Designing a minibinder against a hemerythrin-like domain-containing protein

The target is a hemerythrin-like domain-containing protein from Actinomycetota.

Target sequence: MPDIVEIIKEQHRQVEELLTRVEEEDADQAALMQEVARLLLPHSEAEESFVYPAIRDLAAEQGDEVKDGIAEHHQVEEMLQNLLRGDAGDPGYGGTVAAIAGELRHHVQEEEEELLPILAERLDDVQREEMGRRFLEATTGSLPGDQADGEDGDEHAATRKELYEKAKEQHVPGRSRMNKQELADAVGES

Starting binder sequence: MKDLLKMLDEMYELASKLEKNYDEKIEKKAKKKFDEFFEAAKDYGFEEINPDIFKSMKYLADLVDEKNPKAIKLYIDVYKRQIKKAEKQ

The two are predicted to dock like this:
């Protein structure tokens, strides 16, 4: 069962793979950097929302490192926004890609060396697994083991599968991203 | 490293001037200062410290050509953070 430390490291490996691909000859840098942003932005937001606060509470002496991590997130996010608003043919584009990659790789290394061990050392297994579940929900929209719970009571409430098939028949746009309640609303079966 | 930080402060001031008003003379001075910074970082050995950040330093003059002084200032802040981190090690 993955815990918060394992999940964060796994997402770091995914981002780092994209950064390596972006440096390859003939890479579609714009598409790859859009994917970096798609993975990184929810990741950084979740870290700032509840992971970094937990580290600060567990280890007050790491307050400066937490502040550095937040500042690095914001700098990378601003560079990403500028990159994504521009064109891949712009003269400074490659420099911005390199700056993002260098800042991210350094940030990832410091986080894994200085901050994540605090979670591993000072939270028990249950606490780390709960934080990991919360992190996955925040970054992917799903929880491990979080499947649509069909209501099997004496009321005939439609399951997610039934609502999805109805939305498919009605050609509801975006139905694949909808949860059970969103599907019910879309097909008029709240 | 302190010389690099001083050069970055001077570069930040030049970028601020360009942000307020485009000036071809200031643009030329900024490009020269950025090239000097890149060579100073190379002589210091910054490439071994953070190769990707060092690589990005080569493109600073291109950002002057794009007339994007806000982006230049963002790069300078990134470089200052990275240089200060290298000093702590």
């Amino acid at each position: 069962m993955p815990d918060i430390v394992e999940i964060i490291k796994e997402q770091h490996r995914q981002v780092e793979e994209l950064l390596t691909r972006v440096e390859e000859e003939d890479a579609d840098q714009a598409a790859l950097m859009q994917e970096v942003a798609r993975l990184l932005l929810p990741h950084s937001e979740a870290e700032e929302s509840f992971v970094y606060p937990a580290i600060r509470d567990l280890a007050a002496e790491q307050g400066d490192e937490v502040k550095d991590g937040i500042a690095e997130h914001h700098q990378v996010e601003e560079m990403l926004q500028n990159l994504l608003r521009g064109d891949a043919g712009d003269p400074g584009y490659g420099g911005t890609v390199a700056a993002i990659a260098g800042e991210l790789r350094h940030h990832v290394q410091e986080e894994e060396e200085e901050l994540l061990p605090i979670l591993a050392e000072r939270l028990d297994d249950v606490q780390r697994e709960e934080m990991g579940r919360r992190f996955l929900e925040a970054t992917t929209g799903s929880l491990p083991g979080d499947q649509a719970d069909g209501e099997d009571g004496d009321e005939h409430a439609a399951t997610r599968k039934e609502l999805y098939e109805k939305a498919k028949e009605q050609h509801v746009p975006g139905r694949s991203r909808m949860n059970k309640q969103e599907l019910a609303d879309a097909v008029g079966e709240s | 490293m302190k010389d690099l930080l001083k050069m970055l402060d001077e570069m930040y001031e030049l970028a601020s001037k360009l942000e307020k008003n485009y000036d071809e003379k200031i643009e030329k001075k900024a490009k020269k200062k950025f090239d000097e910074f890149f060579e100073a970082a190379k002589d210091y050995g910054f490439e071994e410290i953070n190769p990707d950040i060092f690589k990005s330093m080569k493109y600073l003059a291109d950002l002057v050509d794009e007339k994007n002084p806000k982006a230049i200032k963002l790069y300078i802040d990134v470089y200052k953070r990275q240089i200060k981190k290298a000093e702590k090690q």

All structures and outcomes here are computed predictions, untested by experiment.

1. Problem: How does the S56W+Y59S variant compare in predicted affinity with the parent sequence, meaning the best design so far? Solution: It falls far short. In the parent, binder S56 and Y59 on helix 3 cover target G94, G95, A98 and A99; the variant has no reliable pose. Tryptophan may be too bulky for this flat patch, or serine too small to replace the ring.

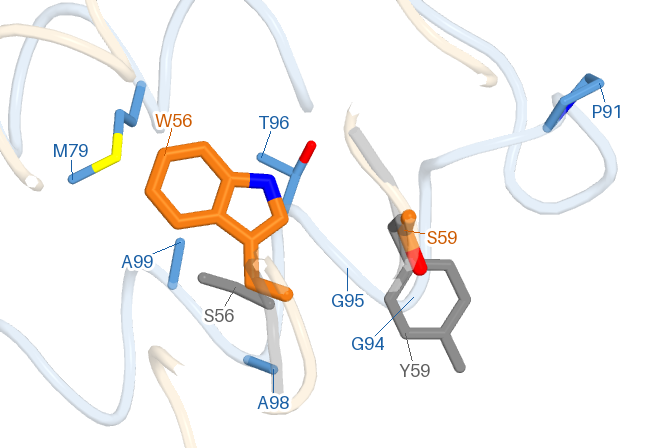
S56W+Y59S near target G94, G95, A98 and A99, with old side chains gray, new ones orange and target residues blue. Only one of the repeated predictions is pictured each time, with dashes for its possible hydrogen bonds; the description keeps to bonds found in a majority of the models.

2. Problem: Is D52Y expected to increase affinity? Solution: No; a decrease is expected. Binder D52, on helix 3, forms a salt bridge with target R105 but sits near the like-charged E23. Tyrosine touches both and stays against target A101 and G102, but the bridge goes and binder S56 loses target G95. The ring may fit too poorly to compensate.

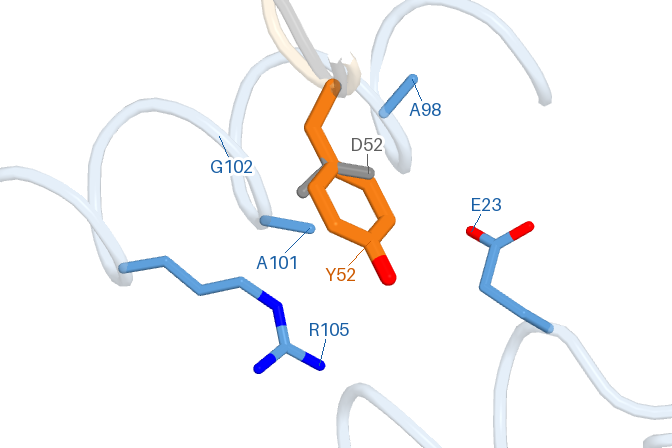
D52Y near target E23, A101, G102 and R105.

3. Problem: Is predicted binding enhanced by D62L+A71L? Solution: Yes, greatly, and this becomes the parent sequence. Binder L62 rests on target P91, as aspartate did, while L71 on helix 4 newly reaches target N82. Binder Y59 and V78 gain target G92 and E103, respectively. Added nonpolar surface plausibly helps, though neither swap is tested alone.

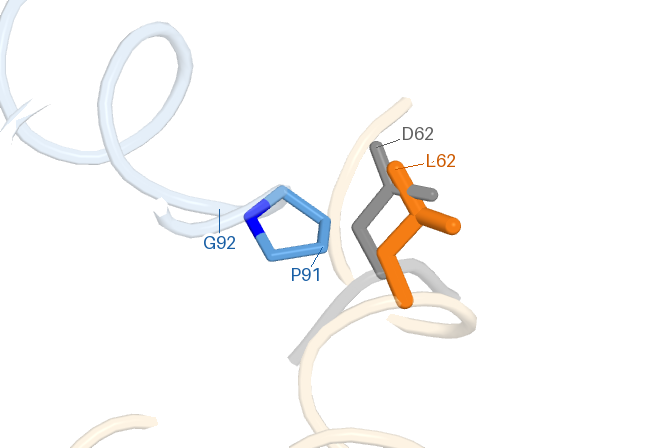
D62L beside target P91 and G92.

4. Problem: Is L62F+L63Y deleterious to modelled binding? Solution: Yes, severely. Binder F62 keeps target P91 and adds G92. Where L63 only grazed target G92, Y63 hydrogen-bonds to its backbone and to T96. However, binder E66 loses its hydrogen bond to target G92, and binder Y75 leaves target G95 while gaining M79. Two added rings may crowd their neighbours.

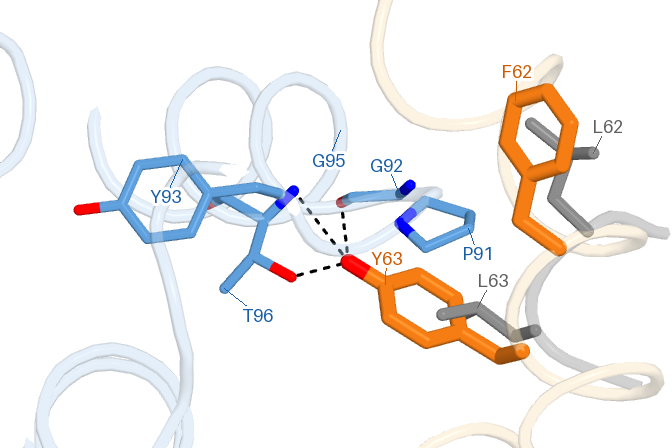
L62F+L63Y near target P91, G92 and T96.

5. Problem: Does L63Y alone leave predicted binding unchanged? Solution: No, it goes down. Tyrosine again bonds to target G92 and T96, while binder Y75 loses its hydrogen bonds to the target backbone at G95 and T96. The new bonds seem to displace existing ones. The milder drop suggests that L62F adds harm in the previous variant.

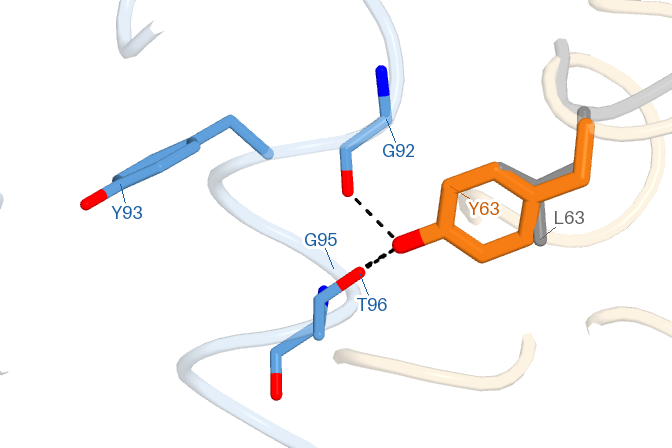
L63Y near target G92, G95 and T96.

6. Problem: True or false: D52L changes computed binding very little. Solution: False; it improves, and the swap joins the parent sequence. Leucine gives up the salt bridge to target R105 and lies against E23, A101 and G102. Tyrosine also removed the charge near E23, so the gain probably depends on leucine's compact, nonpolar shape too.

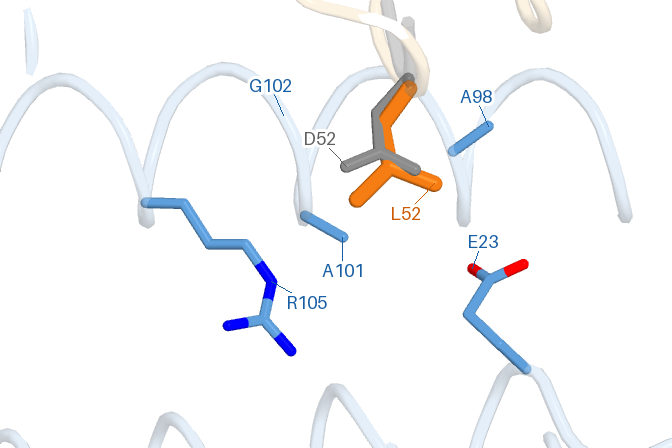
D52L near target E23, A101, G102 and R105.

7. Problem: How does E66Q+K80Y compare with the parent sequence in expected affinity? Solution: It falls far below it, with no dependable pose. In the parent, binder E66 touches target P91 and hydrogen-bonds to the G92 backbone, while binder K80 has no steady target contact. Glutamine may accept that bond less well, but K80Y could also be responsible.

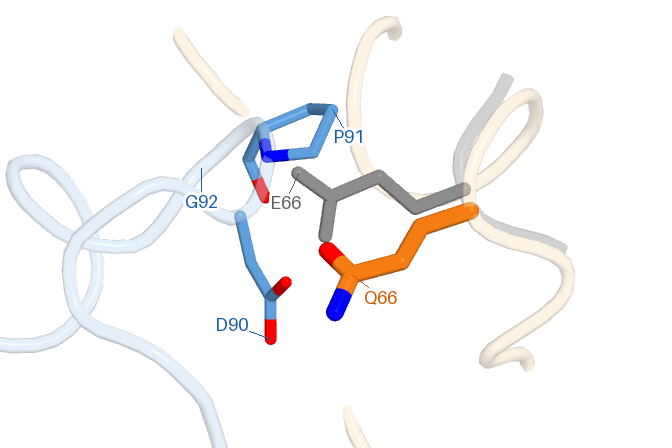
E66Q beside target D90, P91 and G92.

8. Problem: Is Q82H+K85D expected to raise affinity? Solution: No; a large decrease is expected, and the binder's placement becomes uncertain. In the parent, binder Q82 hydrogen-bonds to target E103, and binder K85 forms salt bridges with target E72 and E110. Aspartate would likely repel these glutamates, though histidine's share is unknown.

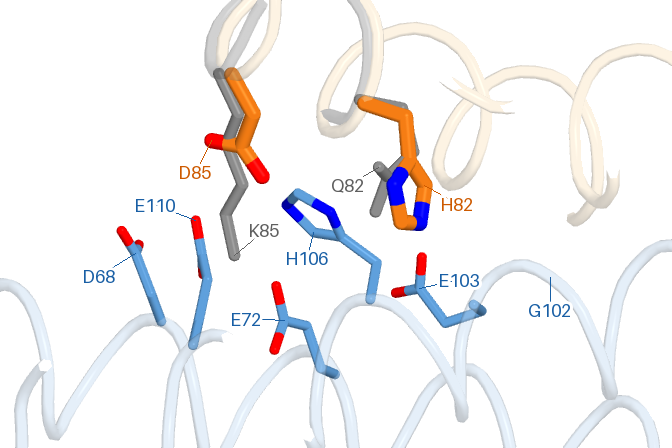
Q82H+K85D overlaid on the parent's pose, near target E72, E103, H106 and E110.

9. Problem: With L52 now in the binder, is predicted binding enhanced by L63Y? Solution: No, it is greatly diminished. Tyrosine again turns a glancing contact into hydrogen bonds with target G92 and T96. Binder Y75 stops packing against target G95, and binder V78 loses target E103, suggesting that the ring disturbs the wider fit.

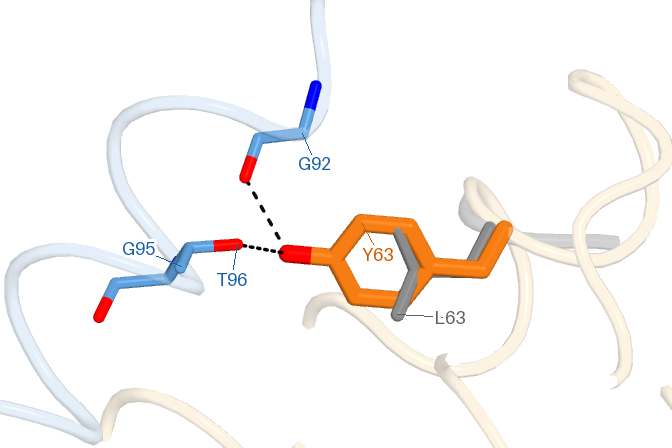
L63Y beside target G92, G95 and T96.

10. Problem: Is I53Y deleterious to computed binding? Solution: Yes, strongly, and no convincing complex emerges. Binder I53 nestles against target A99, G102 and E103 in the parent. Alanine and glycine let helices approach closely, probably leaving too little room for tyrosine.

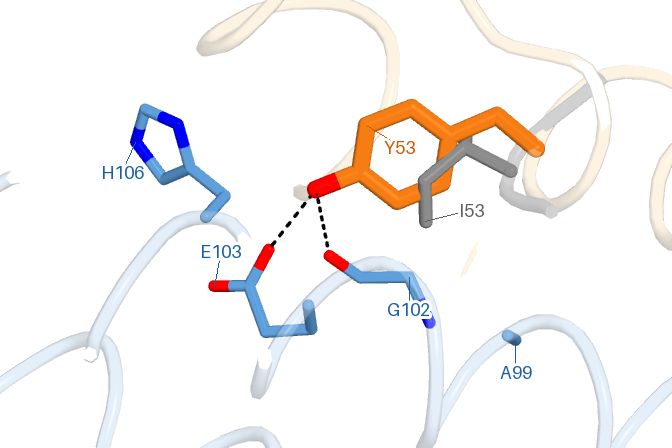
I53Y near target A99, G102 and E103.

11. Problem: Does Y59L leave modelled binding unchanged? Solution: No, it drops sharply, and the pose is unresolved. In the parent, binder Y59 lies across target G92, G94 and G95. Glycines expose flat backbone, which a broad ring plausibly covers better than branched leucine or the serine tried earlier.

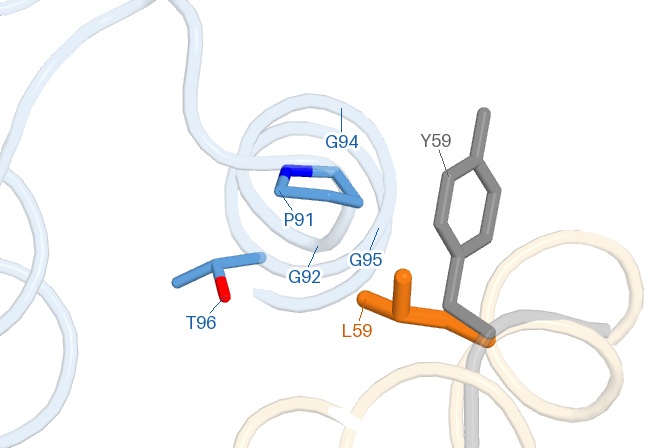
Y59L overlaid on the parent's pose, near target G92, G94 and G95.

12. Problem: True or false: S56N changes predicted binding very little. Solution: False; it deteriorates greatly, leaving no trustworthy pose. Binder S56 sits against target A98 and A99 in the parent. Even asparagine seems too large here, consistent with the earlier variant carrying tryptophan.

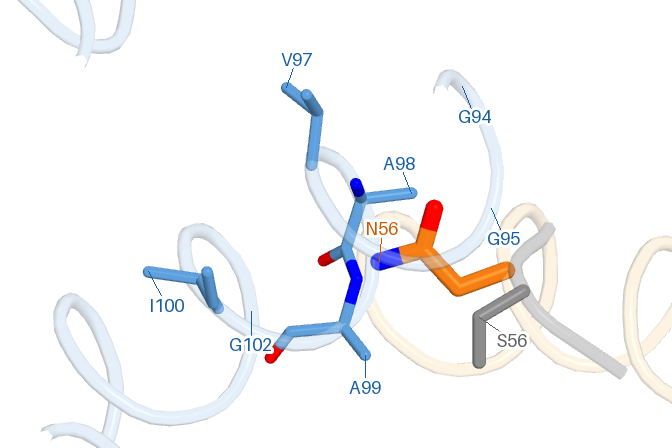
S56N overlaid on the parent's pose, near target G95, A98 and A99.

13. Problem: How does E66K+L74N compare with the parent sequence in computed affinity? Solution: It falls far short and cannot be placed reliably. In the parent, binder E66 bonds to the target's G92 backbone, and binder L74 leans on target E78 and M79. Lysine cannot accept a hydrogen bond and asparagine offers less nonpolar surface, so either swap could matter.

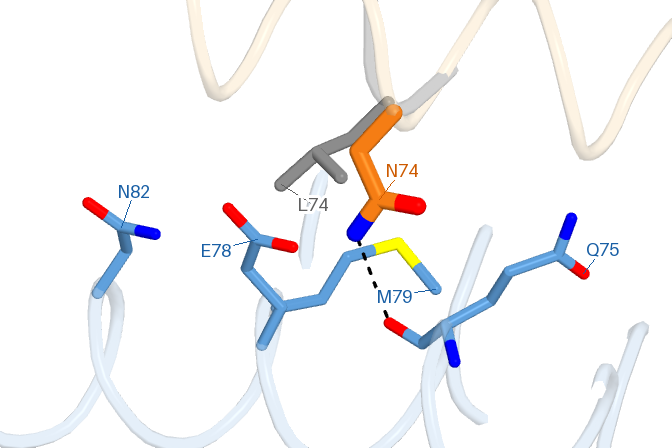
L74N near target Q75, E78 and M79.

14. Problem: Is L71A+R81D expected to increase affinity? Solution: No; a steep decrease is expected, with no settled pose. In the parent, binder L71 reaches target N82, and binder R81 pairs with target D68 beside E72. Alanine probably falls short of its partner, while aspartate puts a negative charge among acids. Their effects cannot be separated.

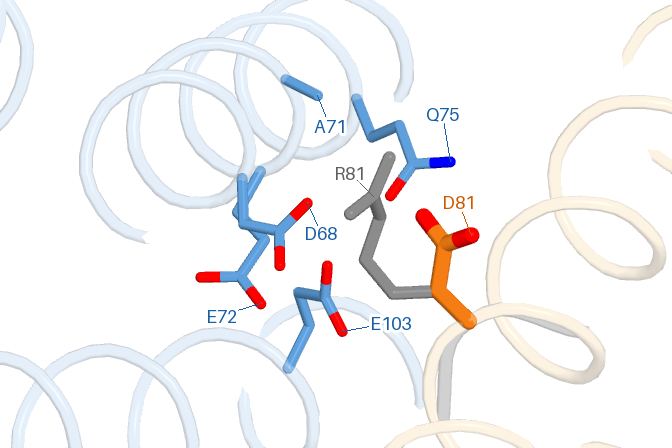
R81D overlaid on the parent's pose, near target D68 and E72.

15. Problem: Is modelled binding enhanced by L52D+Y75L? Solution: Yes, and both swaps enter the parent sequence. Binder D52 regains its salt bridge with target R105. Binder L75 meets target M79, giving up tyrosine's contacts with G95, T96 and A99. Binder S56 gains a hydrogen bond to the target's G95 backbone, although binder Q82 loses its bond to target E103. Since leucine earlier beat aspartate at 52, Y75L may drive the gain, but it is not tested alone.

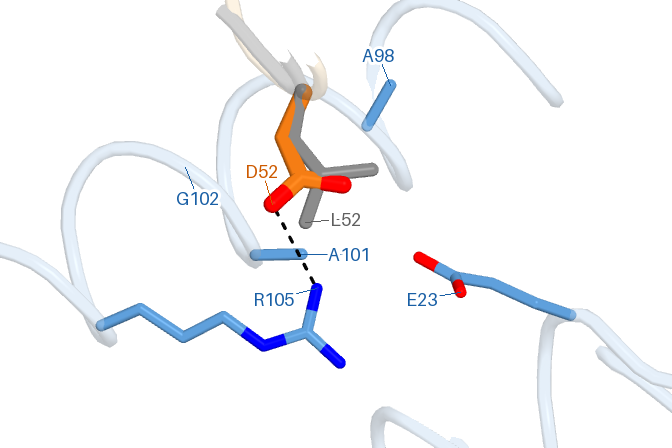
L52D near target E23, A101, G102 and R105.

16. Problem: Is L71V+L75Y deleterious to predicted binding? Solution: Yes, severely. The shorter binder V71 only brushes target N82. Binder Y75 keeps target M79 and bonds to T96, but binder S56 and E66 lose their hydrogen bonds to the target backbone. Shorter reach, added bulk or both may explain the drop.

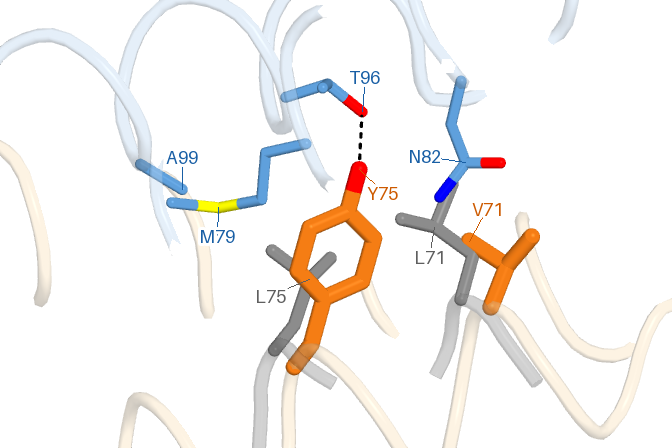
L71V+L75Y near target M79, N82 and T96.

The best design is variant 15, which differs from the start by D62L+A71L+Y75L and is predicted to bind far better.

Final sequence: MKDLLKMLDEMYELASKLEKNYDEKIEKKAKKKFDEFFEAAKDYGFEEINPDIFKSMKYLALLVDEKNPKLIKLLIDVYKRQIKKAEKQ

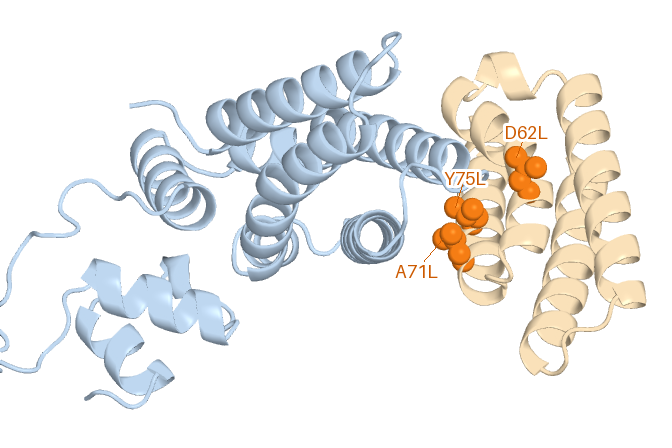
The final complex, with the target pale blue, the binder pale orange and side chains that differ from the start as orange spheres.

The predictions favor a close fit between binder helix 3 and the target's glycine- and alanine-rich surface: aliphatic I53, small S56 and a broad ring at Y59. Binder L62, L63 and the hydrogen-bonding E66 meet the target loop at P91 and G92. At binder position 52, leucine wins as a single swap, though the best design carries aspartate.

On helix 4, they favor leucines at 71, 74 and 75 around target M79 and N82, with positive R81 and K85 facing target D68, E72 and E110. Support for these, and for L62 and E66, comes from paired swaps.

They disfavor tyrosine at binder positions 52, 53 and 63, larger residues at 56, loss of the ring at 59, and variants that shorten 71 or put acids at 81 or 85. A new hydrogen bond appears to be a poor trade when it disturbs the surrounding fit.